Antibody Fv variants against a HEPN domain-containing protein

The target is a HEPN domain-containing protein: MAREESFYPADWLRIAERDLRRVEHLLGVQDPQAAGYFLQQAVEKFLKAFLLSKGWKLQRIHDLEVLLNEALAYDSDLESFRSACQKVSGFYLLERYPHIEEAGLTDDDVHESLGQVEELIEKIRAEVAQ

The starting Fv, numbered sequentially along each chain, is: VH: QVQLQESGPGLVKPSETLSLTCTVSGFDINRYKLHWVRQAPGKGLEWLGVIISEGLTGYNTPFTSRLTISVDTSKNQFSLKLSSVTAADTAVYYCARALIVTIAHWGQGTLVTVSS VL: EIVLTQSPDFQSVTPKEKVTITCRASQSVSTFLHWYQQKPDQSPKLLIKHATTLVSGIPSRFSGSGSGTDFTLTINSLEAEDAATYYCQQMTLLSSTFGQGTKLEIK

A model of the two together, with the target as the first chain:
Amino acid sequence: MAREESFYPADWLRIAERDLRRVEHLLGVQDPQAAGYFLQQAVEKFLKAFLLSKGWKLQRIHDLEVLLNEALAYDSDLESFRSACQKVSGFYLLERYPHIEEAGLTDDDVHESLGQVEELIEKIRAEVAQ
Amino acid sequence: QVQLQESGPGLVKPSETLSLTCTVSGFDINRYKLHWVRQAPGKGLEWLGVIISEGLTGYNTPFTSRLTISVDTSKNQFSLKLSSVTAADTAVYYCARALIVTIAHWGQGTLVTVSS
Amino acid sequence: EIVLTQSPDFQSVTPKEKVTITCRASQSVSTFLHWYQQKPDQSPKLLIKHATTLVSGIPSRFSGSGSGTDFTLTINSLEAEDAATYYCQQMTLLSSTFGQGTKLEIK
């Protein structure tokens, strides 16, 4: 493979945290569409960090609901985040395919989604960063 | 374990600058939004401001000319400076950390009295 | 500037009764409204986040409802330990305000 992705949960956590800081900064400069994209990226990487910490074999999955389904095998309480993961997964497509969105994300949309995933993120931080 | 601890002088003279430091442990100070909140004796909570990173701050409107919040990541500290204090600035001062958007971890608070 | 107005300012209550505290915002805050409990000489404690979500470890007798401008904190079957001051808070990325507080005392 021309590039190799890390198998270490801590590497994925570190990159997830970096993307999460980008969300906050992009909201601060009133670019909520880019902030939404990086929120999707952050949650994807948080979920992968969690999965790898449980022995999951790294896969190239970007859909947050699919990653959540994988994570349920290790913690069924994560089901409560399904709706948030479905919503945030769409932010990747909105920014990636600009013709799809006639009305873009707002600061409130991204802020609300941050609130909906904050317990998921905090749980992963506690289990992986230890 | 997440901990926040306020420190600073308990007595400040009128017209001087109130300086407080919050020392944190159990988390990376760079990853979290950090707040200052105060409470005058017998009164309610008053939000002062937040810092997300160096240069990205938000201050409550009445304080924008007097308040500075800053972070020192090498010391795991963030601080508050409130200039030109009066007796109205007498309060218990709390530092606090958000999860991402909600404040969930608070220091014990430190009383600062502004008096001659 | 978003002003949060709580009602009542003070309420004397009997254990086992249902208690309702309201918070009204001067403009819509969507669901970005949080509830805190503060006992004398203690730091505030988060009870409800995002209007309706009960924080882990908080008793199920606490609940929150509302969106936009009108919010309610409910204590179903009050316990003596619930005597405290309760605050609502709105928070955006770089701004926040608290309500003026509601003090509950046991009769």

All structures and effects described here come from computation, and none has been measured.

The first mutant has aspartate in place of heavy-chain Asn30, asparagine in place of heavy-chain Thr102 and glutamine in place of light-chain His50, and in predicted binding it is a step backward from the starting parent. Thr102 in CDR-H3 and His50 in CDR-L2 both hydrogen-bond to target Glu118, while Asn30 in CDR-H1 only grazes target Arg21. The mutant cannot be placed reliably on the target. Disturbed bonding to Glu118 is a plausible cause, but no single mutation can be blamed.

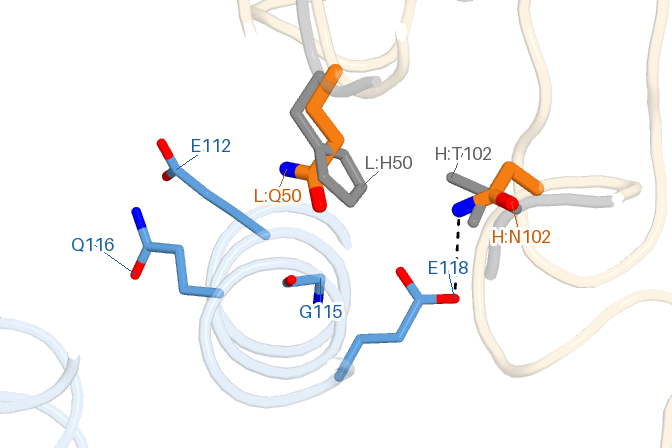
Light-chain Gln50 and heavy-chain Asn102 (orange) replace histidine and threonine (gray) near target Gly115 and Glu118 (blue). Dashes in these pictures mark polar contacts in a single prediction; the description keeps to bonds found in a majority of the models.

With aspartate in place of heavy-chain Leu56, predicted binding goes down. This CDR-H2 leucine rests against target His25. The mutant's pose is uncertain, but aspartate probably gives up nonpolar contact and brings a negative charge near target Glu24.

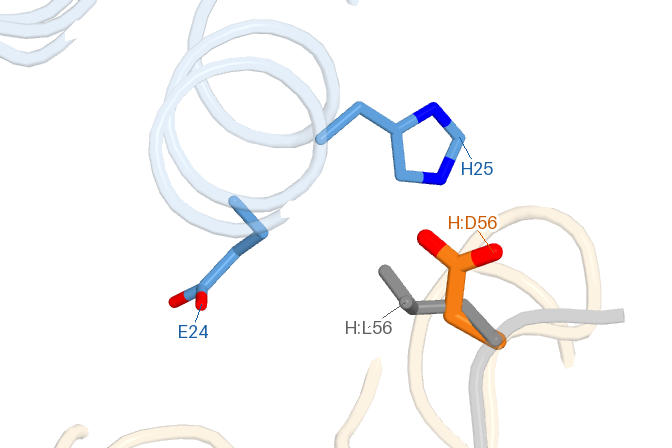
Aspartate in place of heavy-chain Leu56, overlaid on the parent's pose, with target Glu24 and His25.

When leucine is introduced in place of heavy-chain Ile100, the modelled complex is weaker. This CDR-H3 isoleucine lies against target Glu118 and Ile121, and its backbone hydrogen-bonds to Glu118. No dependable pose emerges for the mutant. The two side chains differ only in branching, so shape seems to matter in this parent.

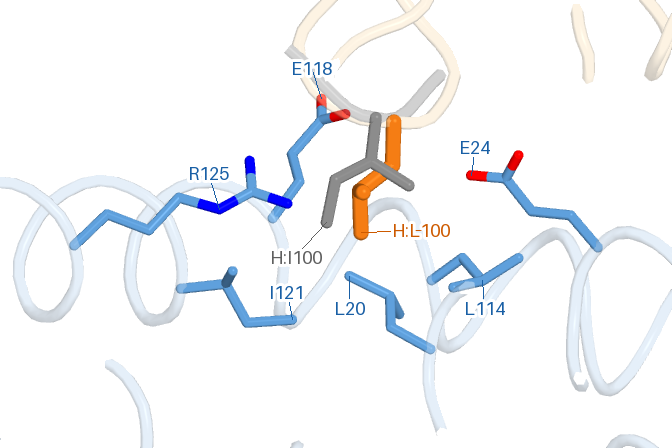
Leucine in place of heavy-chain Ile100, with target Leu20, Leu114, Glu118 and Ile121.

Serine in place of light-chain Thr92 makes essentially no change to predicted binding. Either residue at this CDR-L3 position only brushes target His111, suggesting that the threonine methyl adds little here. The parent is kept.

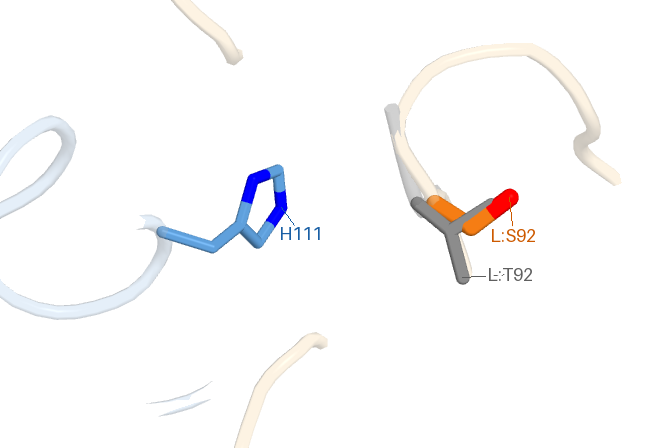
Serine in place of light-chain Thr92, with target His111.

In terms of computed binding, tyrosine in place of heavy-chain Ile100 is a step backward. The mutant has no well-defined placement, and a large aromatic ring may not fit where isoleucine meets the target helix at Glu118 and Ile121.

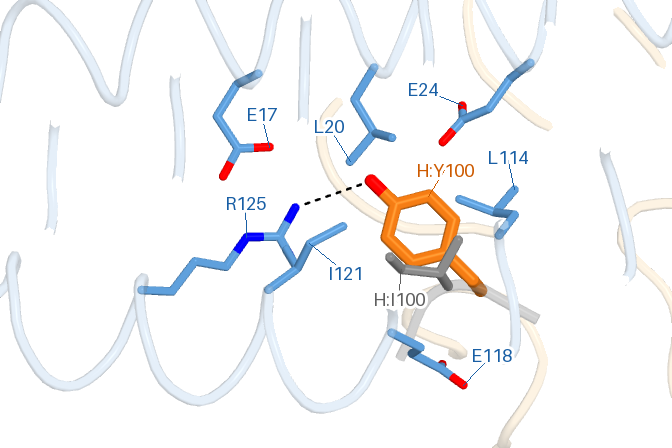
Tyrosine in place of heavy-chain Ile100, with target Leu20, Glu118, Ile121 and Arg125.

With asparagine in place of heavy-chain Ile100, expected binding falls. The new contacts are again uncertain. Asparagine is not bulky, so the likelier problem is a polar amide facing the nonpolar surface around target Ile121.

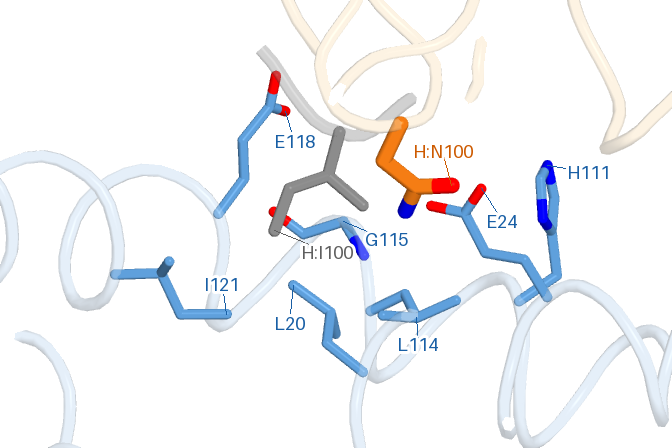
Asparagine in place of heavy-chain Ile100, with target Leu20, Leu114, Glu118 and Ile121.

When histidine is put in place of heavy-chain Val101, the predicted complex is weaker. This CDR-H3 valine nestles against target His111 and Leu114 and makes a backbone hydrogen bond to target Glu118. The mutant gives no trustworthy pose, but the larger, more polar ring could push that backbone out of position.

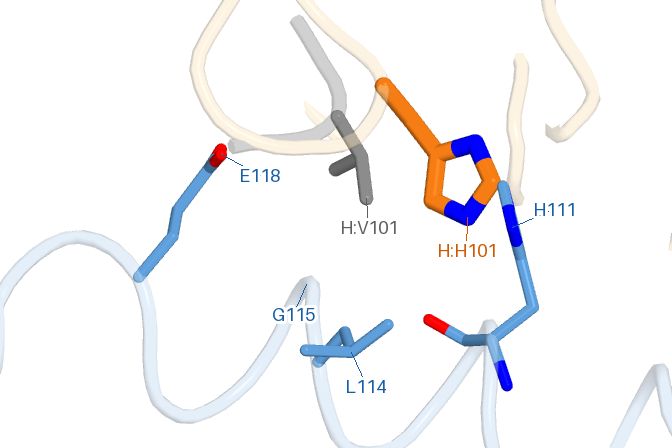
Histidine in place of heavy-chain Val101, overlaid on the parent's pose, with target His111, Leu114 and Glu118.

Lysine in place of heavy-chain Val101 brings a decrease in computed binding. Its contacts cannot be assigned. Although target Glu118 is nearby, a long, charged side chain appears to be a poor substitute for compact, nonpolar valine.

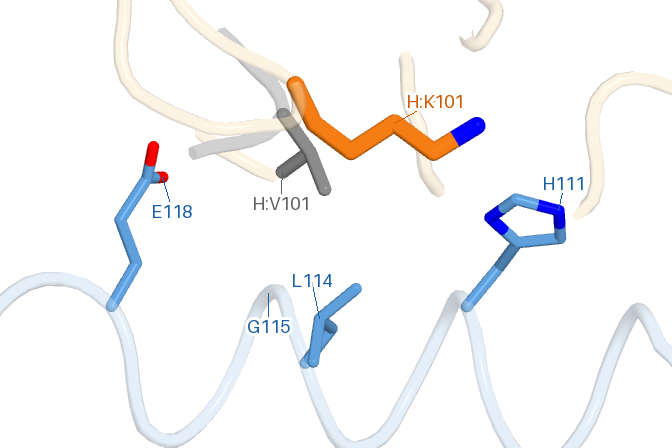
Lysine in place of heavy-chain Val101, with target His111, Leu114 and Glu118.

In predicted binding, arginine in place of light-chain Ser30 is an improvement, and this mutant becomes the parent. The CDR-L1 serine has no lasting contact, whereas arginine reaches target Asp108 and forms salt bridges with target Asp109 and Glu112. Its length and positive charge suit this acidic patch and probably explain the gain. Elsewhere, heavy-chain Asn30 gains a backbone hydrogen bond to target Arg21 and heavy-chain Leu56 meets target Gly28, while heavy-chain Arg97 loses its salt bridge to target Glu122.

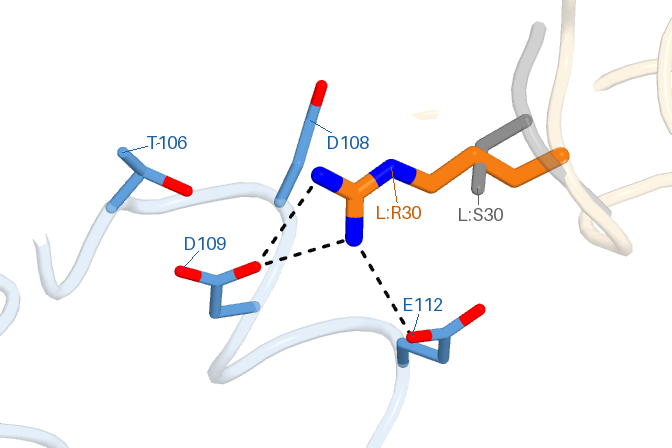
Arginine in place of light-chain Ser30, with target Asp108, Asp109 and Glu112.

With isoleucine in place of heavy-chain Leu34, predicted binding goes up sharply, and the mutation is carried forward. Neither residue at this CDR-H1 position keeps contact with the target, so the effect is presumably indirect, perhaps through the set of the loop. Heavy-chain Arg31 gains a backbone hydrogen bond to target Arg125, and heavy-chain Tyr32 now leans on and hydrogen-bonds to target Glu122. Heavy-chain Leu56, Ile100 and Val101 lose their packing against target Gly28, Ile121 and His111, respectively.

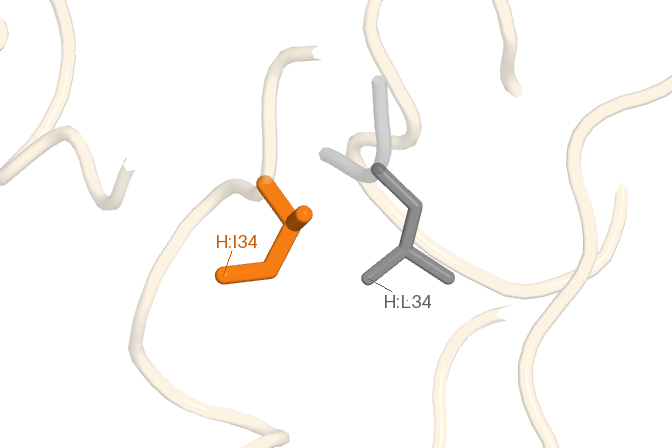
Isoleucine in place of heavy-chain Leu34, with no target residue close enough to show.

When tryptophan is introduced in place of light-chain Phe32, the modelled complex is much weaker. The CDR-L1 phenylalanine covers target Asp108, His111 and Glu112. Tryptophan keeps the first two and hydrogen-bonds to His111, but leaves Glu112. Light-chain His50 also loses its hydrogen bond to the backbone of target Gly115, and light-chain Thr92 and Leu93 lose contacts with target His111. The larger ring seems to gain one bond at its neighbours' expense.

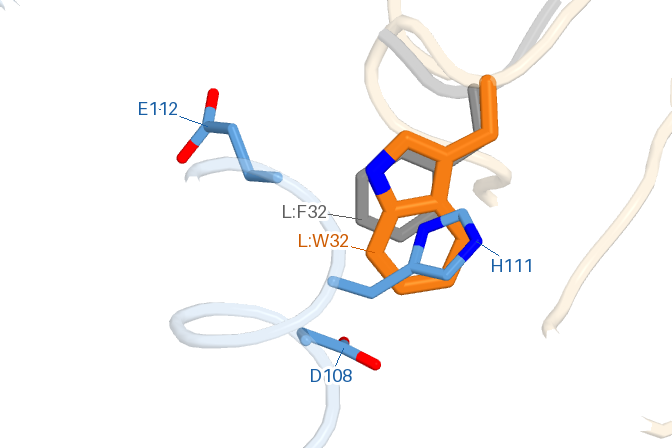
Tryptophan in place of light-chain Phe32, with target Asp108, His111 and Glu112.

Asparagine in place of heavy-chain Val101 causes a large decrease in predicted binding. In this parent, valine's main contact is its backbone hydrogen bond to target Glu118, and the mutant cannot be positioned with confidence. Asparagine has the same backbone groups, so valine's branched, nonpolar side chain may be what holds them in place.

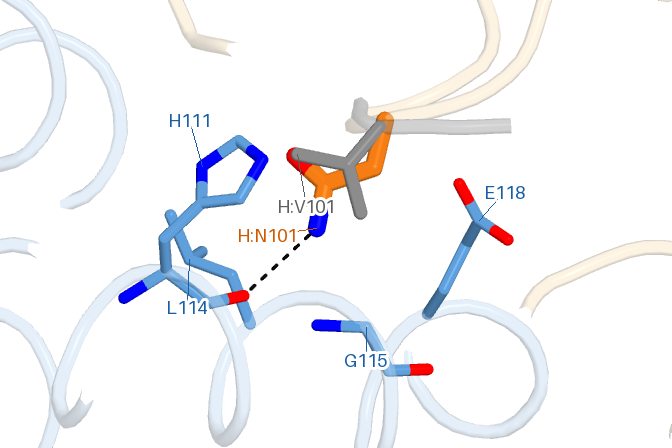
Asparagine in place of heavy-chain Val101, with target His111, Leu114 and Glu118.

Leucine in place of heavy-chain Ile100, leucine in place of light-chain Phe32 and phenylalanine in place of light-chain Leu94 together improve computed binding, and all three enter the parent. Leu100 keeps isoleucine's current contacts with target Leu20, Leu114 and Glu118, including the backbone hydrogen bond. Leu32 holds target His111 and Glu112 but releases Asp108. In CDR-L3, Phe94 lies against target Leu27 and Gly28, where leucine only skims Gly28.

Light-chain Arg30 and Thr31 also gain contacts with target Glu112. Lost are the Arg30 salt bridge to target Asp108, the heavy-chain Ser53 hydrogen bond to target His25 and the packing of light-chain Leu93 against target Leu27. No one mutation can take the credit. Leu100 alone is unfavorable in the starting design, so its cost is either offset here or depends on its surroundings.

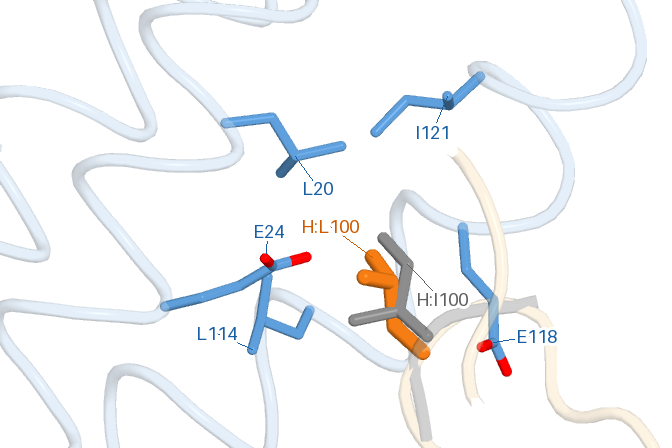
Leucine in place of heavy-chain Ile100, with target Leu20, Leu114 and Glu118.

With tyrosine in place of light-chain Lys49, predicted binding stays put. This framework position trades a salt bridge with target Glu119 for a hydrogen bond and packing against the same residue. Heavy-chain Val101 and light-chain His50 add packing against target Leu114 and Glu118, respectively. The exchange appears even, and lysine stays.

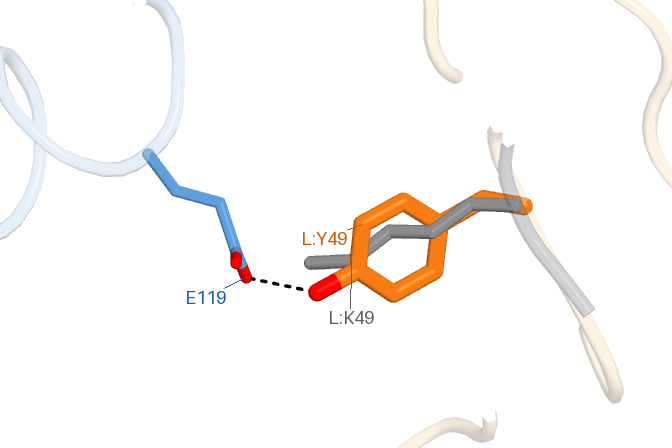
Tyrosine in place of light-chain Lys49, with target Glu119.

When tyrosine is put in place of light-chain Thr31, the modelled complex is about as tight as the parent's. The CDR-L1 threonine hydrogen-bonds to target Glu112, which tyrosine hardly contacts. That bond seems dispensable, perhaps because light-chain Arg30 already engages the same carboxylate. The mutation is not kept.

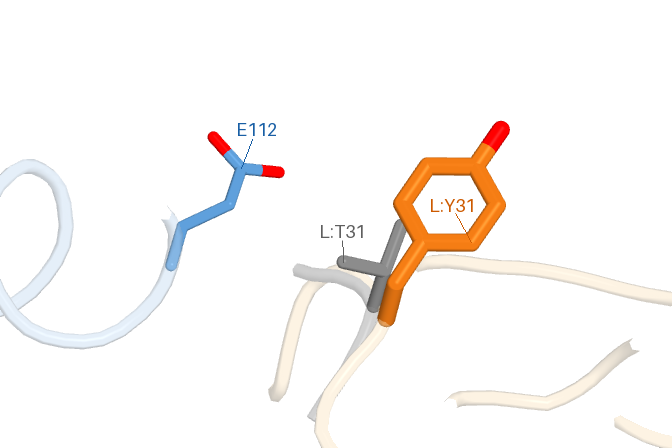
Tyrosine in place of light-chain Thr31, with target Glu112.

Glutamine in place of heavy-chain Arg97 makes no appreciable change to expected binding, and the parent stands. This CDR-H3 arginine now has only marginal contact with target Glu122, so there is probably little to lose. Glutamine makes no persistent contact, while heavy-chain Val101 picks up packing against target Leu114.

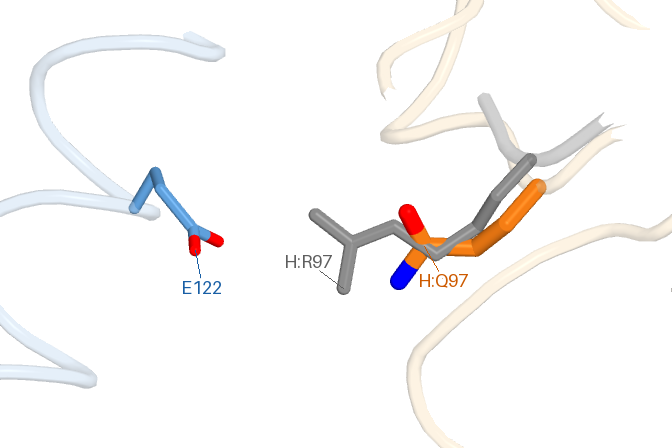
Glutamine in place of heavy-chain Arg97, with target Glu122.

The best design carries heavy-chain Ile34 and Leu100 with light-chain Arg30, Leu32 and Phe94, and is predicted to bind far better than the start: VH: QVQLQESGPGLVKPSETLSLTCTVSGFDINRYKIHWVRQAPGKGLEWLGVIISEGLTGYNTPFTSRLTISVDTSKNQFSLKLSSVTAADTAVYYCARALLVTIAHWGQGTLVTVSS VL: EIVLTQSPDFQSVTPKEKVTITCRASQSVRTLLHWYQQKPDQSPKLLIKHATTLVSGIPSRFSGSGSGTDFTLTINSLEAEDAATYYCQQMTLFSSTFGQGTKLEIK

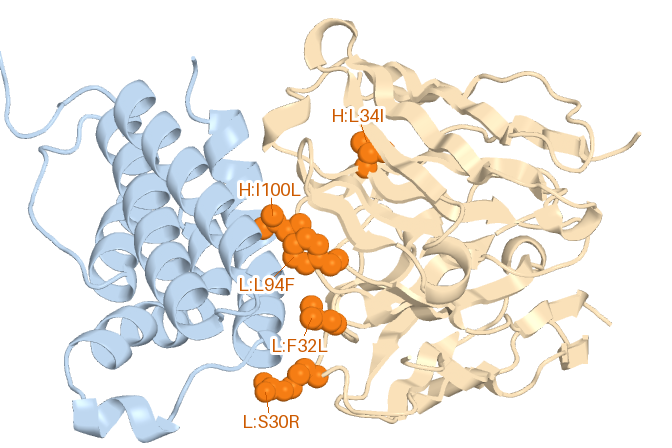
The final complex, with the target pale blue, the Fv pale orange and side chains that differ from the start as orange spheres.

The predictions favor a binder centred on target Glu118, which takes hydrogen bonds from the backbone of heavy-chain positions 100 and 101 and from heavy-chain Thr102 and light-chain His50. In the heavy chain they favor valine at 101, an aliphatic residue at 100 (isoleucine, or leucine in the final combination), leucine at 56 against target His25, and isoleucine at 34, apparently to support CDR-H1.

Around this centre, the favored design meets acidic target residues with positive charge. Light-chain Arg30 pairs with Asp109 and Glu112, and heavy-chain Arg31 and Lys33, both untested, pair with Glu17 and Glu24. Light-chain position 32 accommodates phenylalanine or, in the final combination, leucine, which comes with light-chain Phe94 over target Leu27 and Gly28. Light-chain positions 31, 49 and 92 and heavy-chain position 97 each tolerate the one substitution tried. The predictions argue against tryptophan at light-chain 32, aspartate at heavy-chain 56, and polar or bulky side chains at heavy-chain 100 and 101.